An arginine projects from a strand of the mycobacterial lipoprotein LppJ, with valines and a second arginine nearby and loops bordering the site. This is the surface facing a 78-residue helical minibinder. All structures and binding outcomes described here come from computation, not experiment.

Target sequence: MSSKSNGVSDPLTPEQSKAQVVDAAREIVQTLKLDASAVVFRRSSCNDQHEAPFRGVVRIKYPLAPSFEASGSEVEQMVQQLKSNGWGEDTDFKTHASSLAKNKVVAVFNPQAKGTVNRSIELYGECRDVTTTKDTAGTTEQIDLN

Starting binder: MSEKDRKVLRVFREFEAFLEKVNQPRAAYFKKLSKAFLRGEITAADMYQFIQDAAFDYGDEGEDILAQLNEEEYLEGV

Here is the predicted structure of the unmutated complex.
């Protein structure tokens, strides 16, 4: 039986929730030596009512591969490298995209698509921020991982 | 036009209408994309990806519109 995240017994502060995904993003970029063109953060409600609990979300943007085939091969290599560094399969996150998890952060590799100017990896934190509201969640912000 | 195509176009136009309220230049770009889709120049998967890429910037309101689409129906092996 799954329980709603607003039953959180050990909440994260909004700052800790942000750090959770930003630290994971830094690890991914450093491990893969990824040529990230942008790293952006926002908060997201974990329910369809836009209420607490919230989680941190990061999108890492990185360049297109030379071809769709090359992109698939590159992602496979990146997934294997992350697995060698403690990332594992995430059985709780429903997606057909390649996904991995570490320390309760889920990384999703969005596929390369026609007409886009970059690829992305999205990181989803735990639903443990019970302080943020839809009015205080703010907008996206650029993150400097250095 | 397939059911998949009709659904993505409907949601795309809803996102375009939302953008008219918050970012009119981006709404105009989305209008050009929907016309390109109708001309067969981009696919339903491309349309999904454009919504997904943009929705991130507008918080839960943008994500709610995207959530009307089932990601599984629009994945392509790339």
């Amino acid at each position: 039986m799954s329980s709603k995240s607003n039953g959180v017994s050990d909440p994260l502060t909004p700052e800790q929730s942000k750090a959770q995904v930003v630290d994971a993003a830094r690890e991914i970029v450093q491990t893969l030596k990824l040529d990230a063109s942008a790293v952006v953060f926002r908060r997201s409600s974990c329910n369809d009512q836009h209420e607490a609990p919230f989680r941190g979300v990061v999108r890492i943007k990185y360049p297109l591969a030379p071809s769709f085939e090359a992109s698939g091969s590159e992602v496979e290599q990146m997934v294997q490298q992350l697995k060698s560094n403690g990332w594992g399969e995430d059985t709780d996150f429903k997606t057909h995209a390649s996904s991995l998890a570490k320390n309760k952060v889920v990384a999703v590799f969005n596929p390369q698509a026609k007409g886009t100017v970059n690829r992305s990896i999205e990181l989803y934190g735990e639903c443990r921020d019970v302080t943020t509201t839809k009015d205080t969640a703010g907008t996206t912000e650029q993150i400097d991982l250095n | 036009m397939s059911e998949k195509d009709r659904k993505v176009l409907r949601v795309f136009r809803e996102f375009e209408a939302f953008l008219e309220k918050v970012n009119q230049p981006r709404a105009a770009y989305f209008k050009k994309l929907s016309k390109a889709f109708l001309r067969g120049e981009i696919t339903a998967a491309d349309m999904y990806q454009f919504i997904q890429d943009a929705a991130f910037d507008y918080g839960d309101e943008g994500e709610d519109i995207l959530a009307q689409l089932n990601e599984e129906e629009y994945l392509e092996g790339v």

The arginine is target R59, and binder helix 3 lies across it. The same helix meets the target loop from A113 to T116, while helices 4 and 5 reach target H50 and H96, respectively.

## Design 1: Q49L and Q52K

With Q49L and Q52K, both in helix 3, the binder outperforms the start in silico. Q49 rests against target A113 and T116, whereas leucine meets P111 and A113, a suitably nonpolar pair. K52 keeps the backbone hydrogen bond to target R59 and adds a hydrogen bond to N110 and a salt bridge to E122. The pose also shifts, so neither mutation can take sole credit. This becomes the working design.

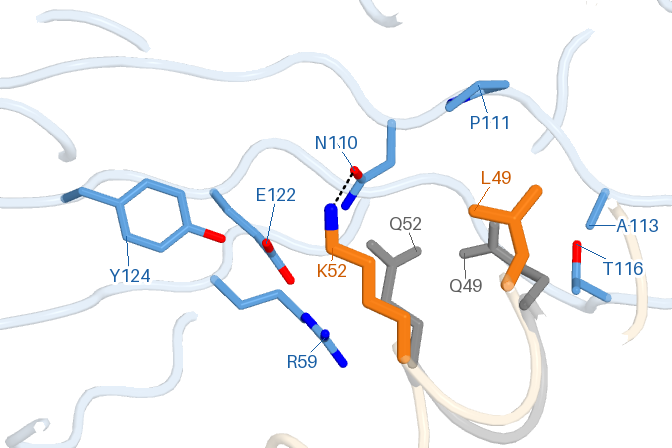
Q49L and Q52K near target R59, N110, P111, A113 and E122, with old side chains gray, new ones orange and target residues blue. Dashes in these pictures mark polar contacts in a single prediction; the text counts only contacts that most of the models share.

## Design 2: E76D

E76D performs on a par with the working design. This loop glutamate has no steady target partner, and the shorter aspartate only grazes target H96, so little seems to be at stake. E76 stays.

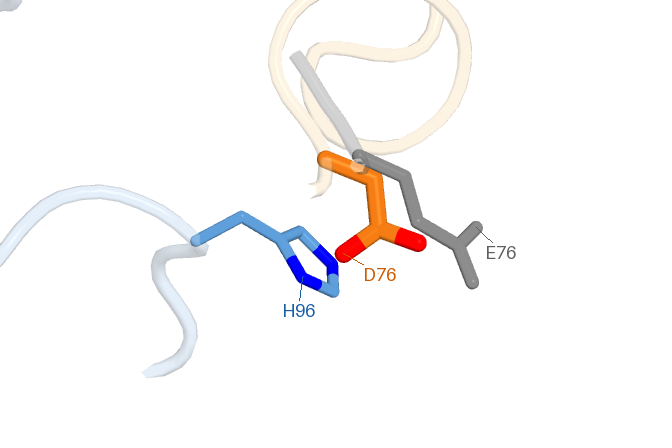
E76D beside target H96.

## Design 3: F50V

F50V outperforms the working design by a wide margin in silico. From helix 3, phenylalanine lies against target G115 and T116, while valine touches only G115. Binder L33 now also reaches that glycine, binder D53 meets target T116, and binder V78 meets target F68. A compact side chain probably lets its neighbors settle closer to the loop. The working design takes on V50.

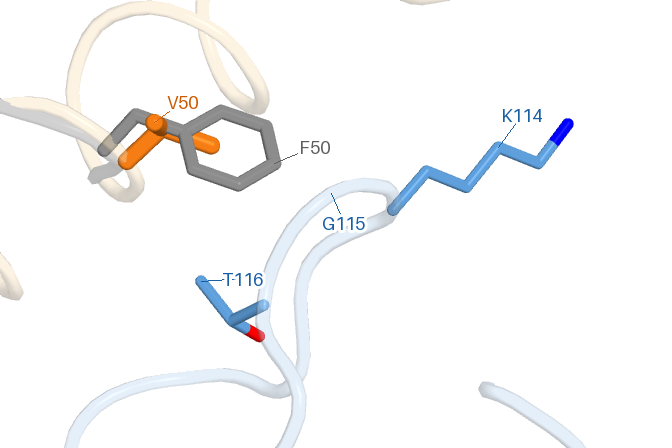
F50V beside target K114, G115 and T116.

## Design 4: D60N

D60N makes no appreciable difference. Aspartate and asparagine both rest against target H50 from helix 4, suggesting that this contact needs no charge. The mutation is not kept.

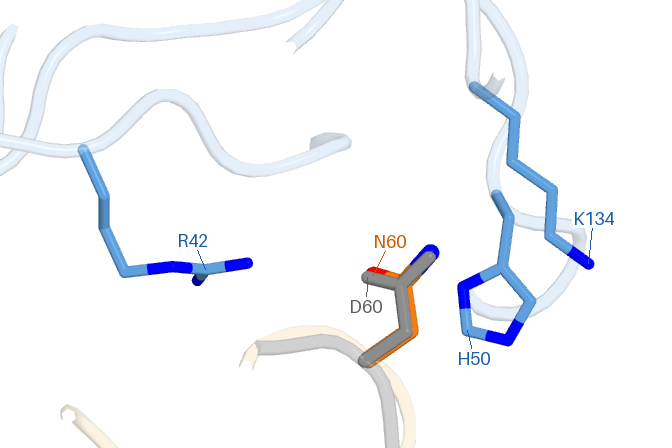
D60N with target R42, H50 and K134.

## Design 5: K52R and L75N

Together, K52R and L75N underperform badly in silico. Arginine preserves the bonds to target N110 and E122 but brings its positive charge close to R59. In helix 5, N75 still touches target H96 but loses the backbone hydrogen bond to it. Repulsion, the lost bond or both may be responsible, and the pair is dropped.

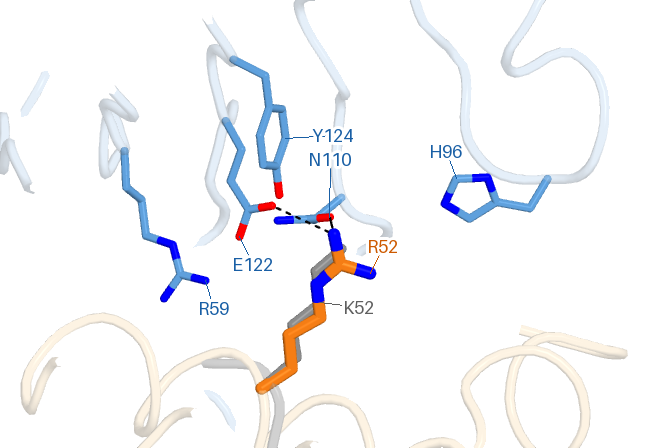
K52R among target R59, N110 and E122.

## Design 6: D46I and V50L

The design carrying D46I and V50L in helix 3 falls far below the working design. Isoleucine cannot reproduce the hydrogen bond from D46 to the backbone of target K114, and it leans on A113 instead. L50 only brushes target G115, and the contacts that binder L33 and D53 gained with valine disappear. Either mutation could disturb the fit to this loop, and neither is kept.

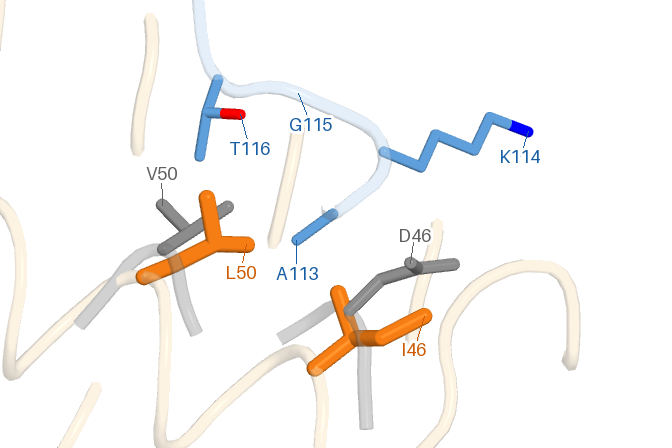
D46I and V50L along target A113 to T116.

## Design 7: D60S

D60S leaves computed performance about level. Serine, like aspartate and asparagine, sits against target H50, so the position appears tolerant of small polar residues. D60 remains.

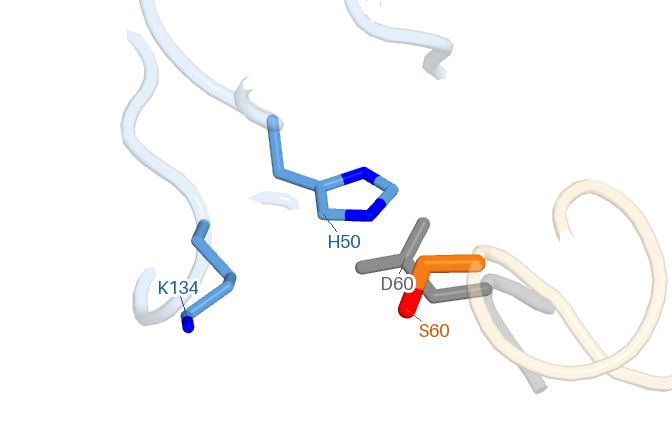
D60S with target H50 and K134.

## Design 8: L33Q and D53S

Combining L33Q with D53S gives a design that strongly underperforms in silico. In helix 2, glutamine all but loses leucine's contact with target G115. S53 retains the backbone hydrogen bond to target R59 but gives up the salt bridge and the contact with T116. The lost charge pair is a plausible cause, though its effect is not isolated. Both mutations are discarded.

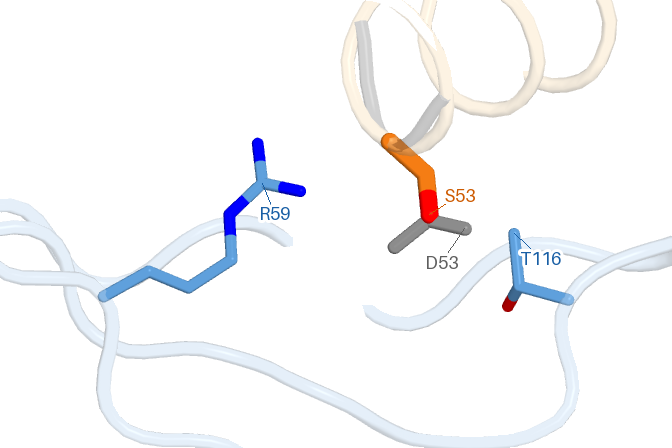
D53S beside target R59 and T116.

## Design 9: F56D and E71T

F56D with E71T underperforms by a large margin in silico. F56, in helix 3, spreads its ring over target V40, R42, V57, R59 and T140. Aspartate forms salt bridges with target R59 and K61 but covers less of this patch. In helix 5, T71 loses glutamate's hydrogen bond to target T95, and the whole pose shifts. The new charge pairs apparently cannot offset these changes, and the working design stands.

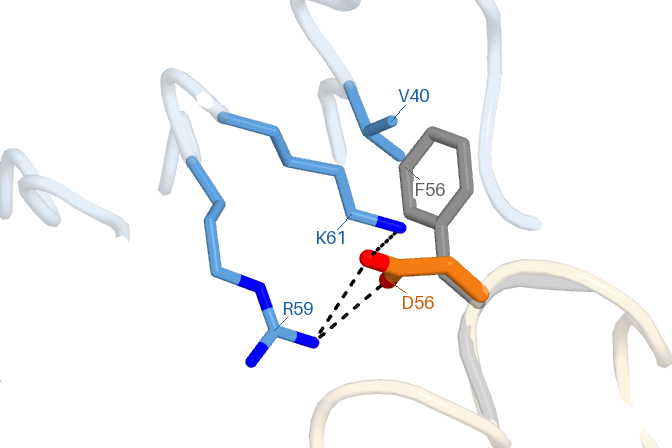
F56D near target V40, R59 and K61, with the old binder overlaid on the new pose.

## Design 10: D46Q

On its own, D46Q sharply underperforms the working design in silico. Glutamine still lies against target K114 but no longer hydrogen-bonds to its backbone. Isoleucine loses the same bond, which suggests that the short carboxylate is particularly suited to this loop. D46 is retained.

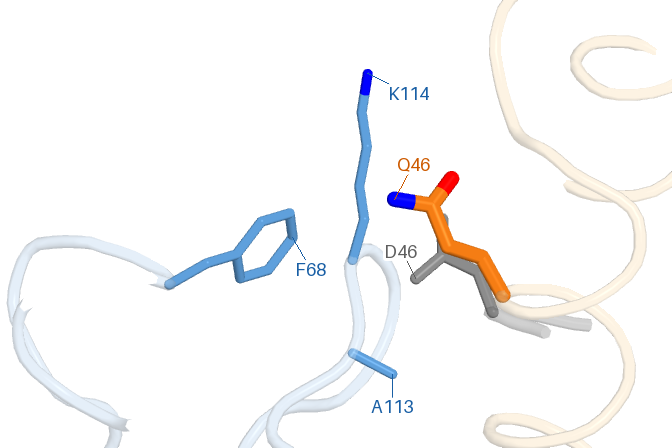
D46Q with target F68, A113 and K114.

## Design 11: L33I and D64K

L33I and D64K together underperform in silico. Isoleucine scarcely reaches target G115. In helix 4, lysine touches target H50 without the hydrogen bond that D64 makes, and binder D60 loses contact with that histidine. The two effects cannot be separated, and neither mutation advances.

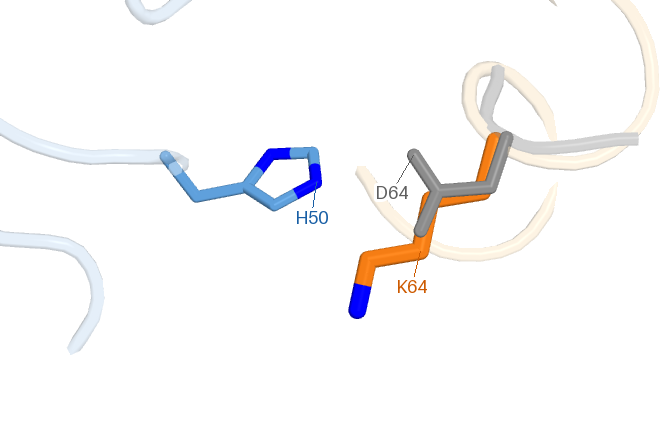
D64K beside target H50.

## Design 12: F56W and E72Y

With F56W and E72Y, the binder underperforms heavily in silico. Tryptophan keeps phenylalanine's partners, adds target F41 and V58, and hydrogen-bonds to E122 and T140, although binder K52 loses its backbone bond to target R59. In helix 5, Y72 gives up only a glancing contact with target K94. The contacts do not readily explain so large a drop. The pair is set aside.

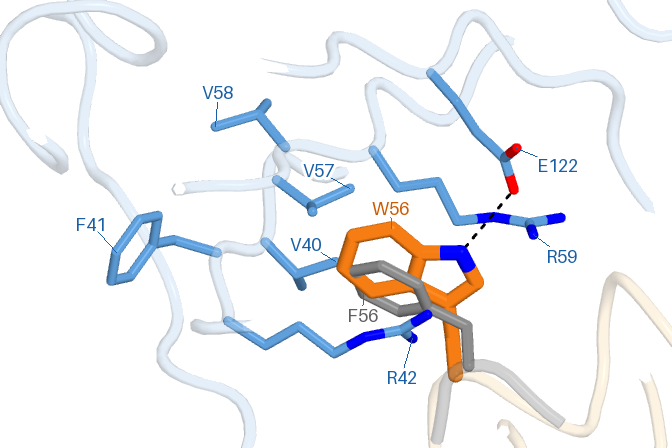
F56W among target V40, F41, R42, V57, V58, R59 and E122.

## Design 13: D53N and L75E

D53N plus L75E greatly underperforms in silico. Asparagine gains a hydrogen bond to target N118 but, like serine, loses the R59 salt bridge and the T116 contact. E75 still touches target H96 and bonds to its backbone, while binder V78 lets go of target F68 and P111. The result fits a need for negative charge at binder position 53, but L75E may contribute. Neither is adopted.

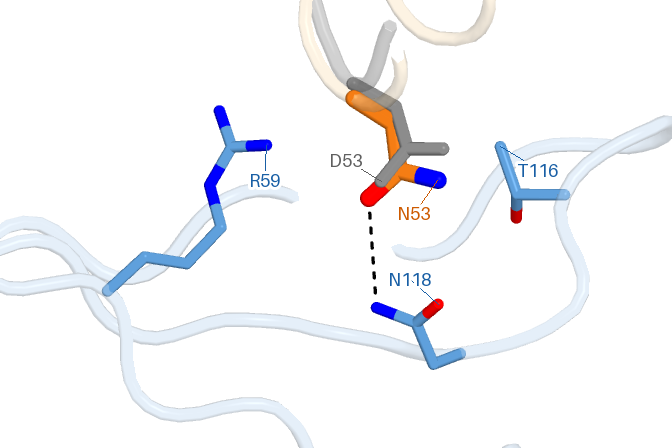
D53N near target R59, T116 and N118.

## Design 14: L33T and E63D

L33T with E63D roughly matches the working design, which stays unchanged. Threonine loses contact with target G115, while D63 in helix 4 keeps the salt bridge to target R42 without glutamate's packing. The L33 contact therefore looks dispensable, hinting that D53S and D64K matter more in the earlier pairs.

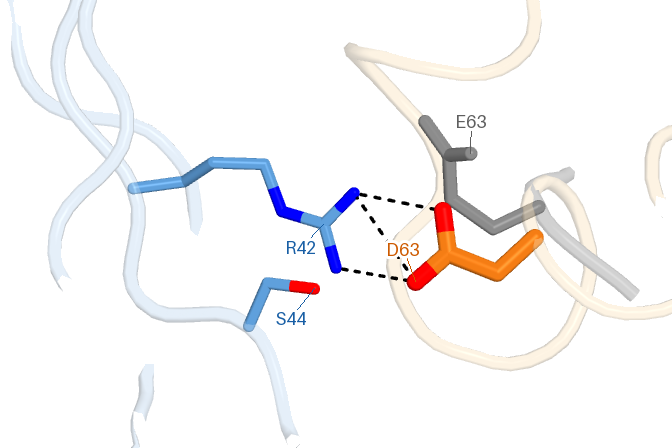
E63D with target R42 and S44.

## Design 15: E71Y and L75K

In silico, E71Y and L75K jointly underperform. Tyrosine lies against target T95 and H96 and bonds to the T95 backbone in place of glutamate's bond to that residue. K75, like N75, loses the backbone hydrogen bond to target H96, and binder V78 leaves target P111. A looser fit at the binder's C-terminal end may be the reason. Both are left behind.

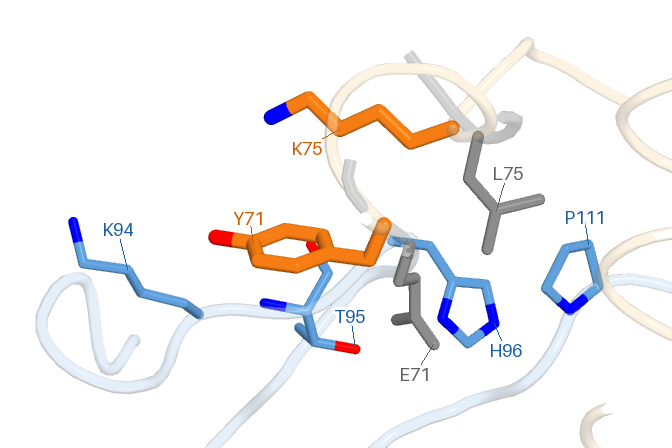
E71Y and L75K near target K94, T95, H96 and P111.

## Design 16: L49S

The single mutation L49S underperforms severely in silico. Leucine nestles against target P111 and A113, whereas serine only skims A113 and T116. It is probably too small and polar to cover this surface, so L49 stays.

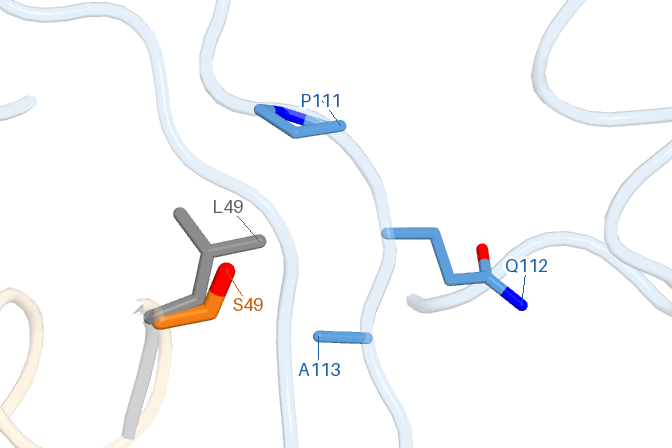
L49S beside target P111, Q112 and A113.

## Design 17: E63S and D64E

A design with E63S and D64E underperforms in silico. Serine replaces the salt bridge and packing at target R42 with a hydrogen bond, while E64 preserves the bond to target H50. Since D63 is tolerated, the lost charge is a reasonable but unproven explanation. Neither mutation is carried forward.

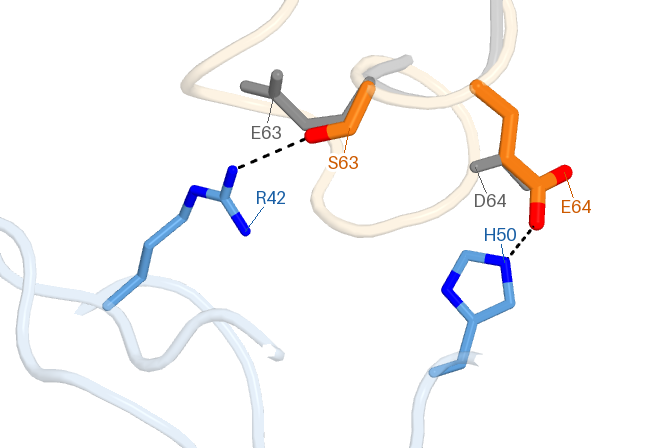
E63S and D64E with target R42 and H50.

## The resulting binder

The best design overall is design 3, which carries Q49L, F50V and Q52K. It far outperforms the start in silico, and its interface is predicted with confidence.

Final sequence: MSEKDRKVLRVFREFEAFLEKVNQPRAAYFKKLSKAFLRGEITAADMYLVIKDAAFDYGDEGEDILAQLNEEEYLEGV

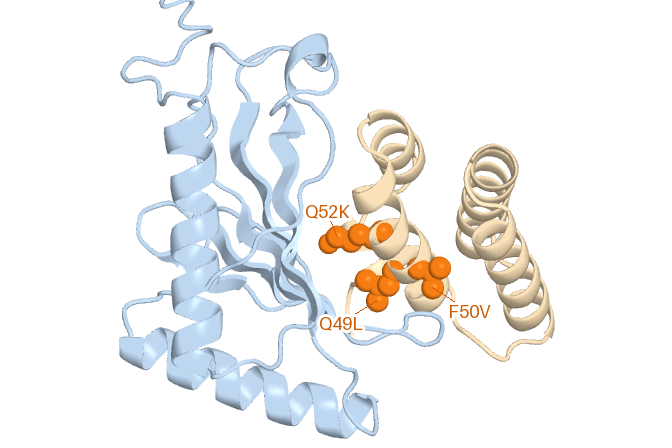
The final complex, with the target pale blue, the binder pale orange and side chains that differ from the start as orange spheres.

Against LppJ, the predictions favor an interface carried by binder helix 3. Along the target loop from P111 to T116, they call for aspartate at binder position 46 to bond to the backbone, a nonpolar leucine at 49 and a compact valine at 50, each supported by a single mutation. Paired mutations suggest keeping K52 for target N110 and E122, D53 for target R59, and F56 for the patch around target V40 and V57.

Farther out, and less certainly, the predictions favor acids at binder positions 63 and 64, facing target R42 and H50, and leucine at 75 against target H96. Binder positions 60 and 76 accept the modest changes tried. The changes to avoid are extra bulk at 50, a small polar residue at 49, loss of the aspartate at 46 or 53, and probably arginine at 52 or an acid or larger ring at 56.